Scientist: The target is the DH domain of mouse Ras-specific guanine nucleotide-releasing factor 1. Its site is a helical surface where hydrophobic side chains lie among polar and charged ones.

The target sequence: KRNQVVFSMLEAEAEYVQQLHILVNNFLRPLRMAASSKKPPITHDDVSSIFLNSETIMFLHQIFYQGLKARISSWPTLVLADLFDILLPMLNIYQEFVRNHQYSLQILAHCKQNRDFDKLLKQYEAKPDCEERTLETFLTYPMFQIPRYILTLHELLAHTPHEHVERNSLDYAKSKLEELSRIMHDE

The starting nanobody, numbered sequentially along its chain: QLQLVESGGGLVQAGGSMRLSCAASGSFTDLFSGWHRQAPGKQRELVAAIALEYTAYDDSVKGRFTISRDNTKNTVYLQMNSLKVEDTAVYYCARLVREGGGDYEYWGQGTQVTVSS

This is the structural model for those sequences.
């Protein structure tokens, strides 16, 4: 049961990394290029307001995924504590993302009034790896990730014996994510 | 009081190699370090990151750039090989560290890398 939760966590992280990769490489970076063109359909300021710190979030989760995968591959010595120690401080960057998400959607809606931008955005959304999802959908995935970690750690702890070497570290990680979630929702 | 000293930039011909260094002073635990670059008229972009023994790279530099860390010198490196004119930018080191119970992000002042054809 514990191993099933850990493998599920790895699969969920791979999915999230893929979602972030699409957000950055299919939308953010091409739009940065377009903002630098002779007749830009969008400004650099609007690109920054829409995408916030999503690039840093992507790199963080690529590293977390590699670490998680490596630890799971090192069975039976599955030790996650130091990996969460690296991840937890970086999750504070989610505060900026979460606080500004609604504003980012408002800016995106405004930008879509420009016909050239809307046409370009639809071309980007039409790529097969988007699987008929919109930019708004990809921008929303990070909003759910901290709650998902809290639920996953809760389930992992339910299958972790009290004497397990990682028990206290996993409890600490869960409590820190709960604290972060409270801070992000206090406006 | 952590201080970052960046070095290693300059002019290089396309196809060449260069290594950037980001040395830190003081007592701290490295959490996450990265190299960003900013080309003229463009926004700053993260191109390489390291935490523990794990690394991540932007697709444009994968296979050509290598980020690494030497804990005995408290230094993070960016080895850049097969350089292209498009790699011309000011490169900034950013380091997230734990000191005295807190987590802090520090930035270098930037170092110019110019790749000529």
């Amino acid at each position: 049961k514990r191993n099933q939760v850990v493998f599920s966590m790895l699969e969920a992280e791979a999915e999230y990394v893929q979602q972030l990769h699409i957000l950055v490489n299919n939308f953010l970076r091409p739009l940065r290029m377009a903002a630098s063109s002779k007749k830009p359909p969008i400004t650099h300021d609007d690109v920054s307001s829409i995408f916030l710190n999503s690039e840093t979030i992507m790199f963080l989760h690529q590293i977390f995924y590699q670490g998680l995968k490596a630890r799971i591959s090192s069975w039976p010595t599955l030790v996650l504590a130091d990996l969460f120690d690296i991840l937890l401080p970086m999750l504070n960057i989610y505060q900026e993302f979460v606080r500004n998400h609604q504003y980012s959607l408002q800016i995106l809606a405004h930008c879509k009034q420009n016909r050239d931008f809307d046409k370009l955005l639809k071309q980007y959304e039409a790529k097969p790896d988007c699987e008929e999802r919109t930019l708004e959908t990809f921008l929303t995935y990070p909003m759910f990730q901290i709650p998902r970690y809290i639920l996953t750690l809760h389930e992992l702890l339910a299958h972790t014996p009290h004497e397990h070497v990682e028990r206290n570290s996993l409890d600490y990680a869960k409590s820190k994510l709960e604290e972060l979630s409270r801070i992000m929702h206090d406006e | 009081q952590l201080q970052l000293v960046e070095s290693g930039g300059g002019l290089v011909q396309a196809g060449g190699s260069m290594r950037l260094s980001c040395a830190a002073s003081g007592s701290f635990t490295d959490l996450f370090s990265g190299w960003h670059r900013q080309a003229p008229g463009k926004q700053r972009e993260l191109v390489a990151a390291i935490a523990l023994e794990y690394t991540a790279y932007d697709d444009s530099v994968k296979g050509r750039f290598t980020i690494s860390r030497d804990n005995t010198k408290n230094t993070v490196y960016l080895q850049m090989n097969s350089l292209k004119v498009e790699d011309t930018a000011v490169y900034y080191c950013a380091r997230l560290v734990r000191e005295g119970g807190g987590d802090y992000e520090y930035w270098g002042q930037g170092t110019q890398v110019t790749v000529s054809s």

Colleague: Everything said here about structure and binding comes from computational prediction, not measurement.

Scientist: What does L31R/L52R/Y54H/A56I do?

Colleague: Leu31 in CDR1 touches target Pro89. In CDR2, Leu52 meets target Ile86, Tyr54 target Gln66, Gly67 and Ala70, and Ala56 target Phe59 and Ile63. Predicted affinity is far lower, so the starting design remains the parent. No reliable pose emerges, and no single mutation can be blamed.

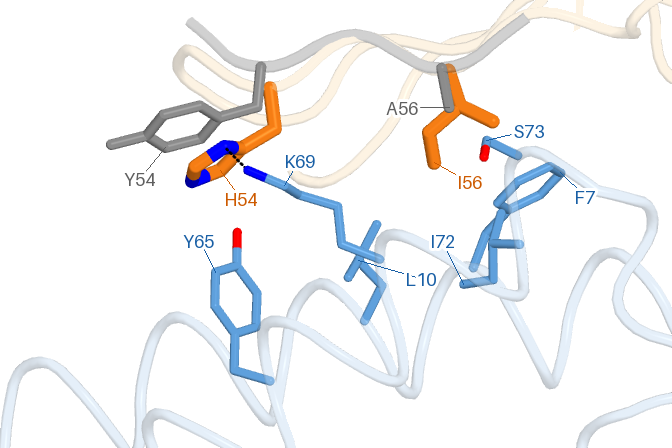
Y54H and A56I near target Tyr65, Lys69 and Ile72, with the old binder overlaid on the new pose, old side chains gray, new ones orange and target residues blue. Each close-up shows one of several predicted models, with close polar atoms joined by dashes; the text counts only contacts that most of the models share.

Scientist: And D30Y/L52W?

Colleague: Asp30 in CDR1 has no stable contact, while Leu52 rests on target Ile86. This variant comes out behind in the prediction. Tyr30 finds no partner and Trp52 still meets target Ile86, so the added bulk seems to offer little.

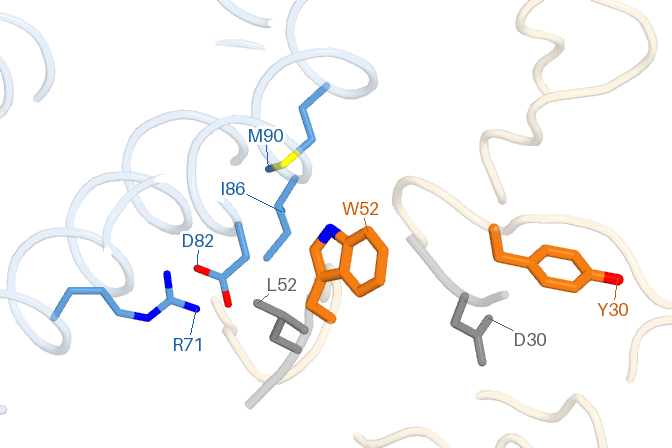
L52W and D30Y, with target Arg71, Asp82, Ile86 and Met90.

Scientist: What about L31M/Y57R?

Colleague: Leu31 lies against target Pro89, and Tyr57 in CDR2 grazes target Phe59. The predicted effect is slightly negative. Both replacements make similar contacts, but framework Glu45 loses its salt bridge to target Arg32, which may contribute.

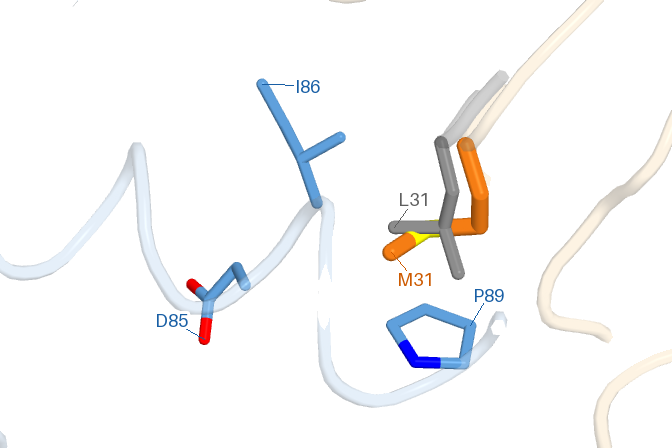
L31M, with target Asp85, Ile86 and Pro89.

Scientist: How does L31F/A49M/Y54Q/R98W fare?

Colleague: Besides the binder's Leu31 and Tyr54, this changes CDR2's Ala49, which brushes target Phe59 and Ile63, and CDR3's Arg98, which brushes target Asp85. It is far inferior by the score. With no trustworthy pose, crowding at binder position 49 is only a guess.

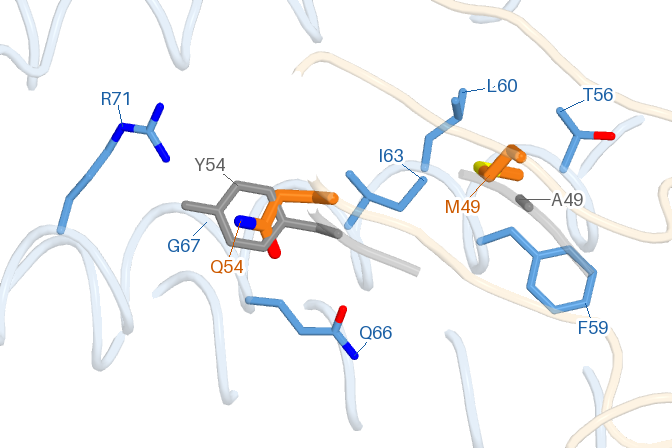
Y54Q and A49M, with target Phe59, Ile63, Gln66 and Arg71.

Scientist: And A51Y/D103I?

Colleague: Ala51 in CDR2 contacts target Ile86, and Asp103 in CDR3 just reaches target Pro89. The variant falls far behind in the prediction, and its placement is uncertain. Tyrosine may be too large for alanine's space, though the mutations are not separated here.

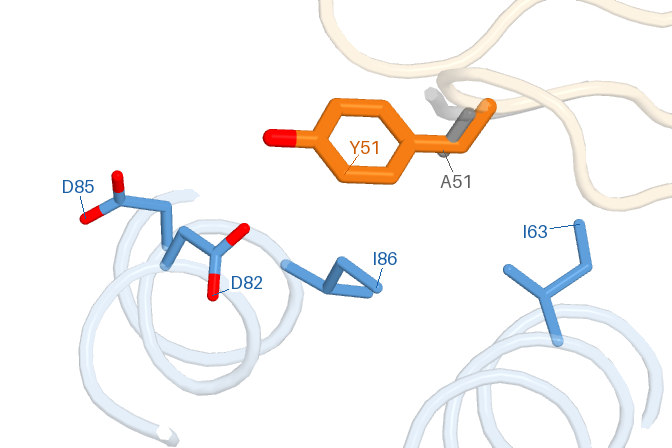
A51Y, with target Ile63, Asp82, Asp85 and Ile86.

Scientist: What does L96F do alone?

Colleague: Leu96 in CDR3 sits against target Pro89. Predicted affinity is essentially unchanged, and the parent stays. Phe96 also reaches target Met90, but Glu45's salt bridge to target Arg32 disappears, so gains and losses may cancel.

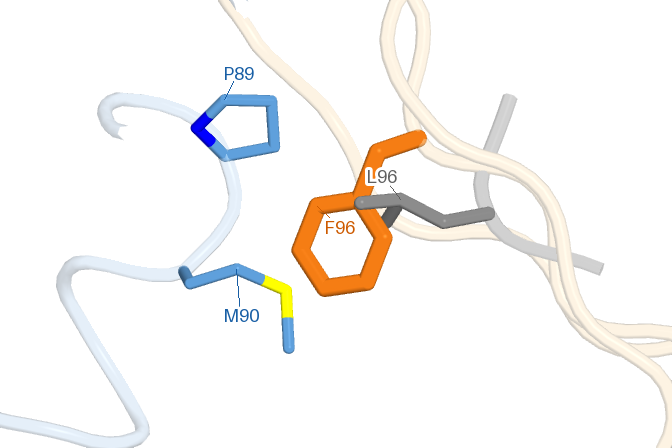
L96F, with target Pro89 and Met90.

Scientist: What about A49Q/I50V/T55H/D58W, all in CDR2?

Colleague: Ala49 and Ile50 lightly touch target Ile63, and Thr55 makes a backbone hydrogen bond to target Gln66. Asp58 pairs with target Arg29, though near the like-charged target Glu55. The predicted effect is strongly negative. No dependable pose results, perhaps through added bulk or the lost salt bridge.

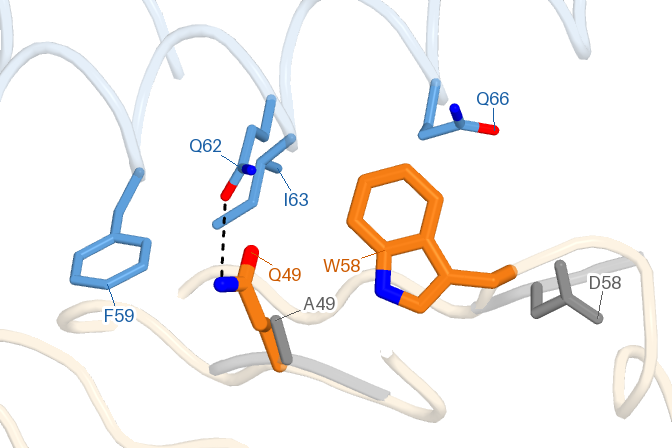
D58W and A49Q, with the old binder overlaid on the new pose, and target Phe59, Gln62, Ile63 and Gln66.

Scientist: And T29I?

Colleague: Thr29 in CDR1 has no lasting target contact. The variant comes out about level in the prediction and is not kept. Ile29 has none either, which probably explains the indifference.

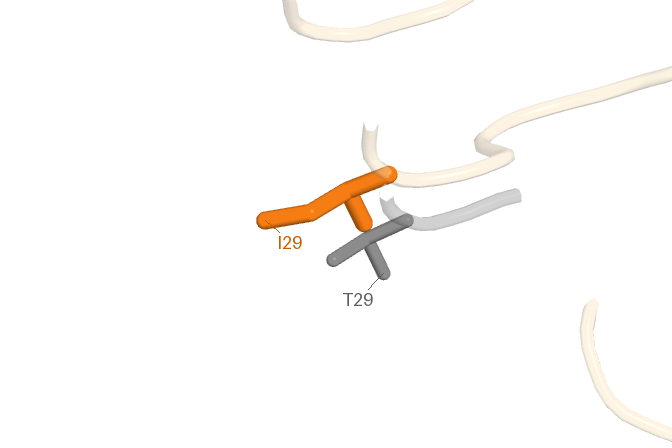
T29I, with no target residue close enough to draw.

Scientist: How about Y54M/T55Q?

Colleague: Tyr54 covers target Gln66, Gly67 and Ala70, and Thr55 bonds to that same glutamine. The predicted effect is roughly neutral, leaving the parent in place. Met54 trades target Ala70 for Ile63, and Gln55 preserves the hydrogen bond, plausibly because it involves the backbone.

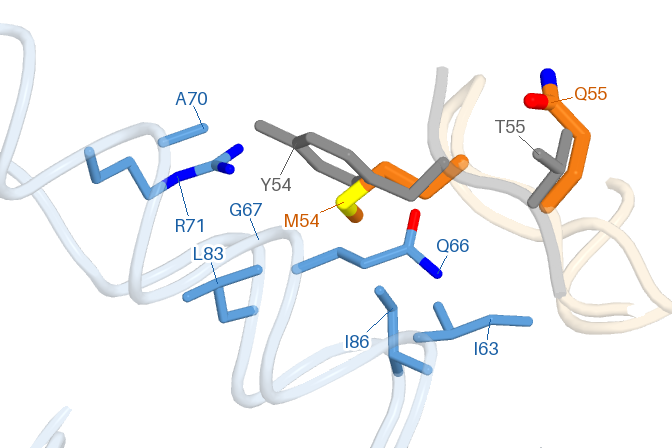
Y54M and T55Q, with target Ile63, Gln66, Gly67 and Ala70.

Scientist: What happens with L52R/L96F?

Colleague: The leucines touch target Ile86 and Pro89, respectively. Predicted affinity is higher, and this becomes the parent. Arg52 retains the contact with target Ile86 and forms a salt bridge with target Asp82 and a hydrogen bond to its backbone, despite target Arg71 nearby. Phe96 meets target Met90. Since L96F alone is neutral, arginine probably drives the gain, although it does not rescue the earlier variant containing it.

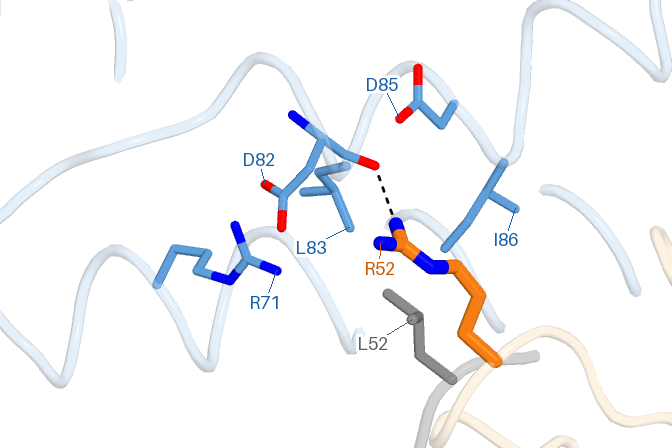
L52R, with target Arg71, Asp82 and Ile86.

Scientist: And F28G/T29I/T55S/D103I on that parent?

Colleague: CDR1's Phe28 and Thr29 lack stable contacts, Thr55 bonds to target Gln66, and Asp103 grazes target Pro89. The variant is superior by the score, and all four mutations carry forward. Ile103 lies against target Pro89 and Asn92, Ser55 keeps only glancing contacts, and Gly28 and Ile29 stay unengaged. A nonpolar group may suit the proline better than a carboxylate, but nothing isolates D103I, which also appears in the poorly scoring pair with A51Y.

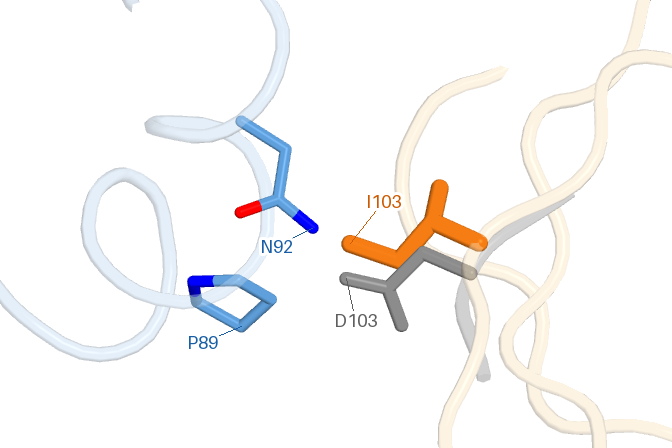
D103I, with target Pro89 and Asn92.

Scientist: What about A49W/A51I/Y57V/F96V?

Colleague: In this parent, Ala49 contacts target Phe59, Ala51 target Ile63, and Phe96 target Thr56, Met90 and Ile93. Tyr57 skims target Phe59 and Gln62. Predicted affinity is much lower, with no convincing pose. Enlarging both alanines could hold the surfaces apart.

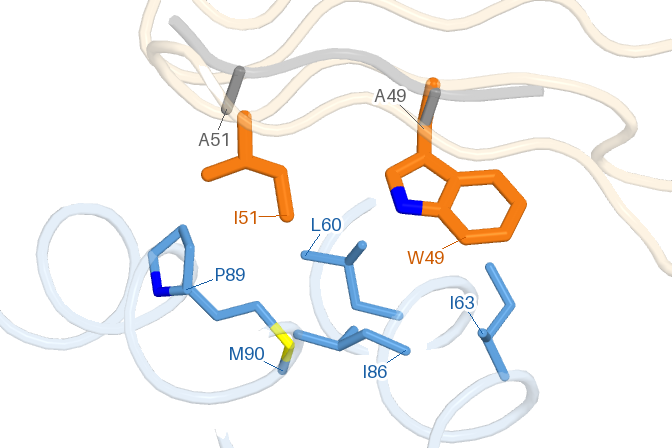
A51I and A49W, with the old binder overlaid on the new pose, and target Leu60, Ile63, Ile86 and Met90.

Scientist: And E99L?

Colleague: Glu99 in CDR3 makes no persistent contact. The variant comes out slightly ahead in the prediction and becomes the parent. Leu99 makes none either, so the contacts do not explain the gain.

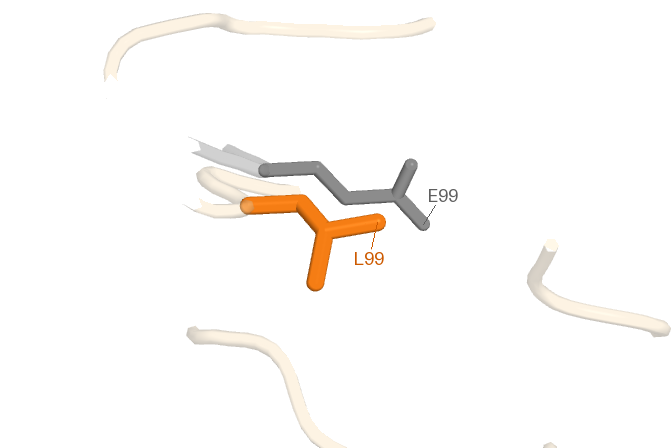
E99L, with no target residue near enough to show.

Scientist: What does the reversal R52L do?

Colleague: Arg52 pairs with target Asp82 and leans on target Ile86. The predicted effect is negative, so arginine stays. Leu52 touches target Asp82, Leu83 and Ile86, but its side chain cannot form the salt bridge or hydrogen bond. This single mutation suggests that those polar interactions are worth more here than nonpolar packing alone.

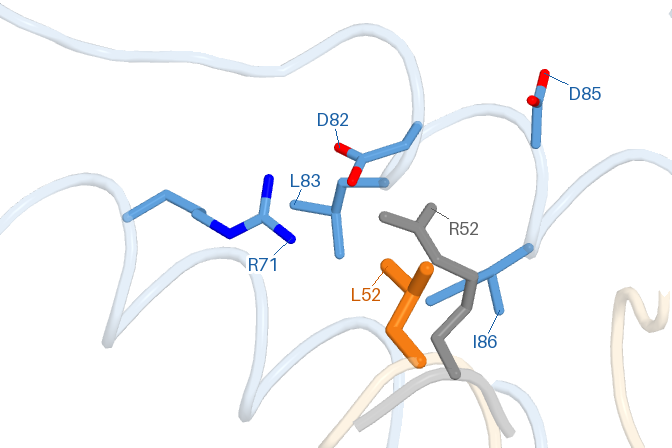
R52L, with target Asp82, Leu83 and Ile86.

Scientist: And A49L/Y54E?

Colleague: Ala49 meets target Phe59. Tyr54 now covers target Gln66, Gly67, Leu83 and Ile86 and hydrogen-bonds to target Arg71. By the score, the variant is far inferior. Leu49 reaches target Phe59, Leu60 and Ile63, and Glu54 forms a salt bridge with target Arg71, but CDR1's Phe32 loses target Thr56, Phe59 and Ile63. Leucine may displace that phenylalanine, and losing the tyrosine ring may also cost packing.

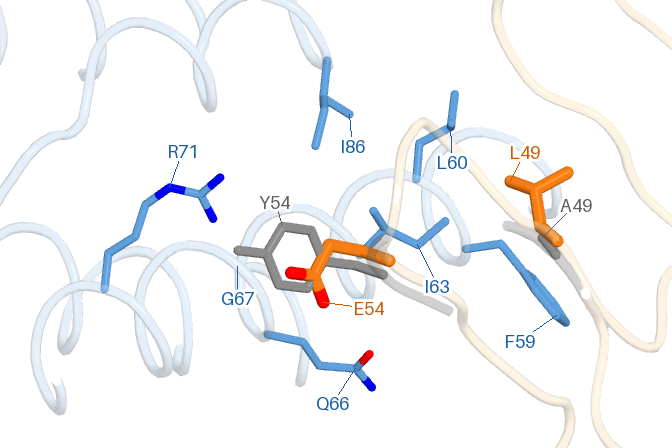
Y54E and A49L, with target Phe59, Leu60, Ile63 and Arg71.

Scientist: Which design is best overall?

Colleague: The one carrying F28G/T29I/L52R/T55S/L96F/E99L/D103I, with predicted affinity far higher than the start's.

Its sequence: QLQLVESGGGLVQAGGSMRLSCAASGSGIDLFSGWHRQAPGKQRELVAAIAREYSAYDDSVKGRFTISRDNTKNTVYLQMNSLKVEDTAVYYCARFVRLGGGIYEYWGQGTQVTVSS

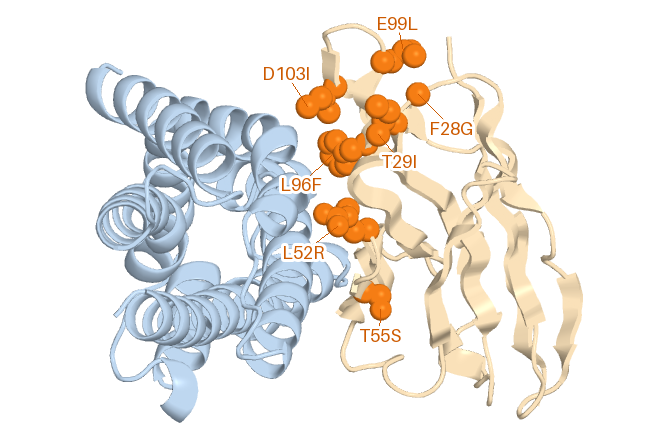
The whole final complex, with the target pale blue, the binder pale orange and side chains that differ from the start as orange spheres.

Scientist: So what does this target want from a binder?

Colleague: The predictions favor a hydrophobic center with polar partners around it. Aromatic Phe32 covers target Phe59, Leu60 and Ile63, while nonpolar Leu31, Phe96 and Ile103 gather around target Pro89 and Met90. Tyr54 spans target Gln66 to Ile86, though methionine seems tolerated there in the starting design.

The clearest preference is arginine at binder position 52, facing target Asp82. Acidic Glu45 and Asp58 complement target Arg32 and Arg29, and framework Leu46 adds backbone hydrogen bonds and contact with target Phe59.

The predictions also favor keeping binder positions 49 and 51 small. Every variant enlarging either falls far behind, although always alongside other mutations. Bulk there is best avoided, since new contacts may come at the expense of existing ones.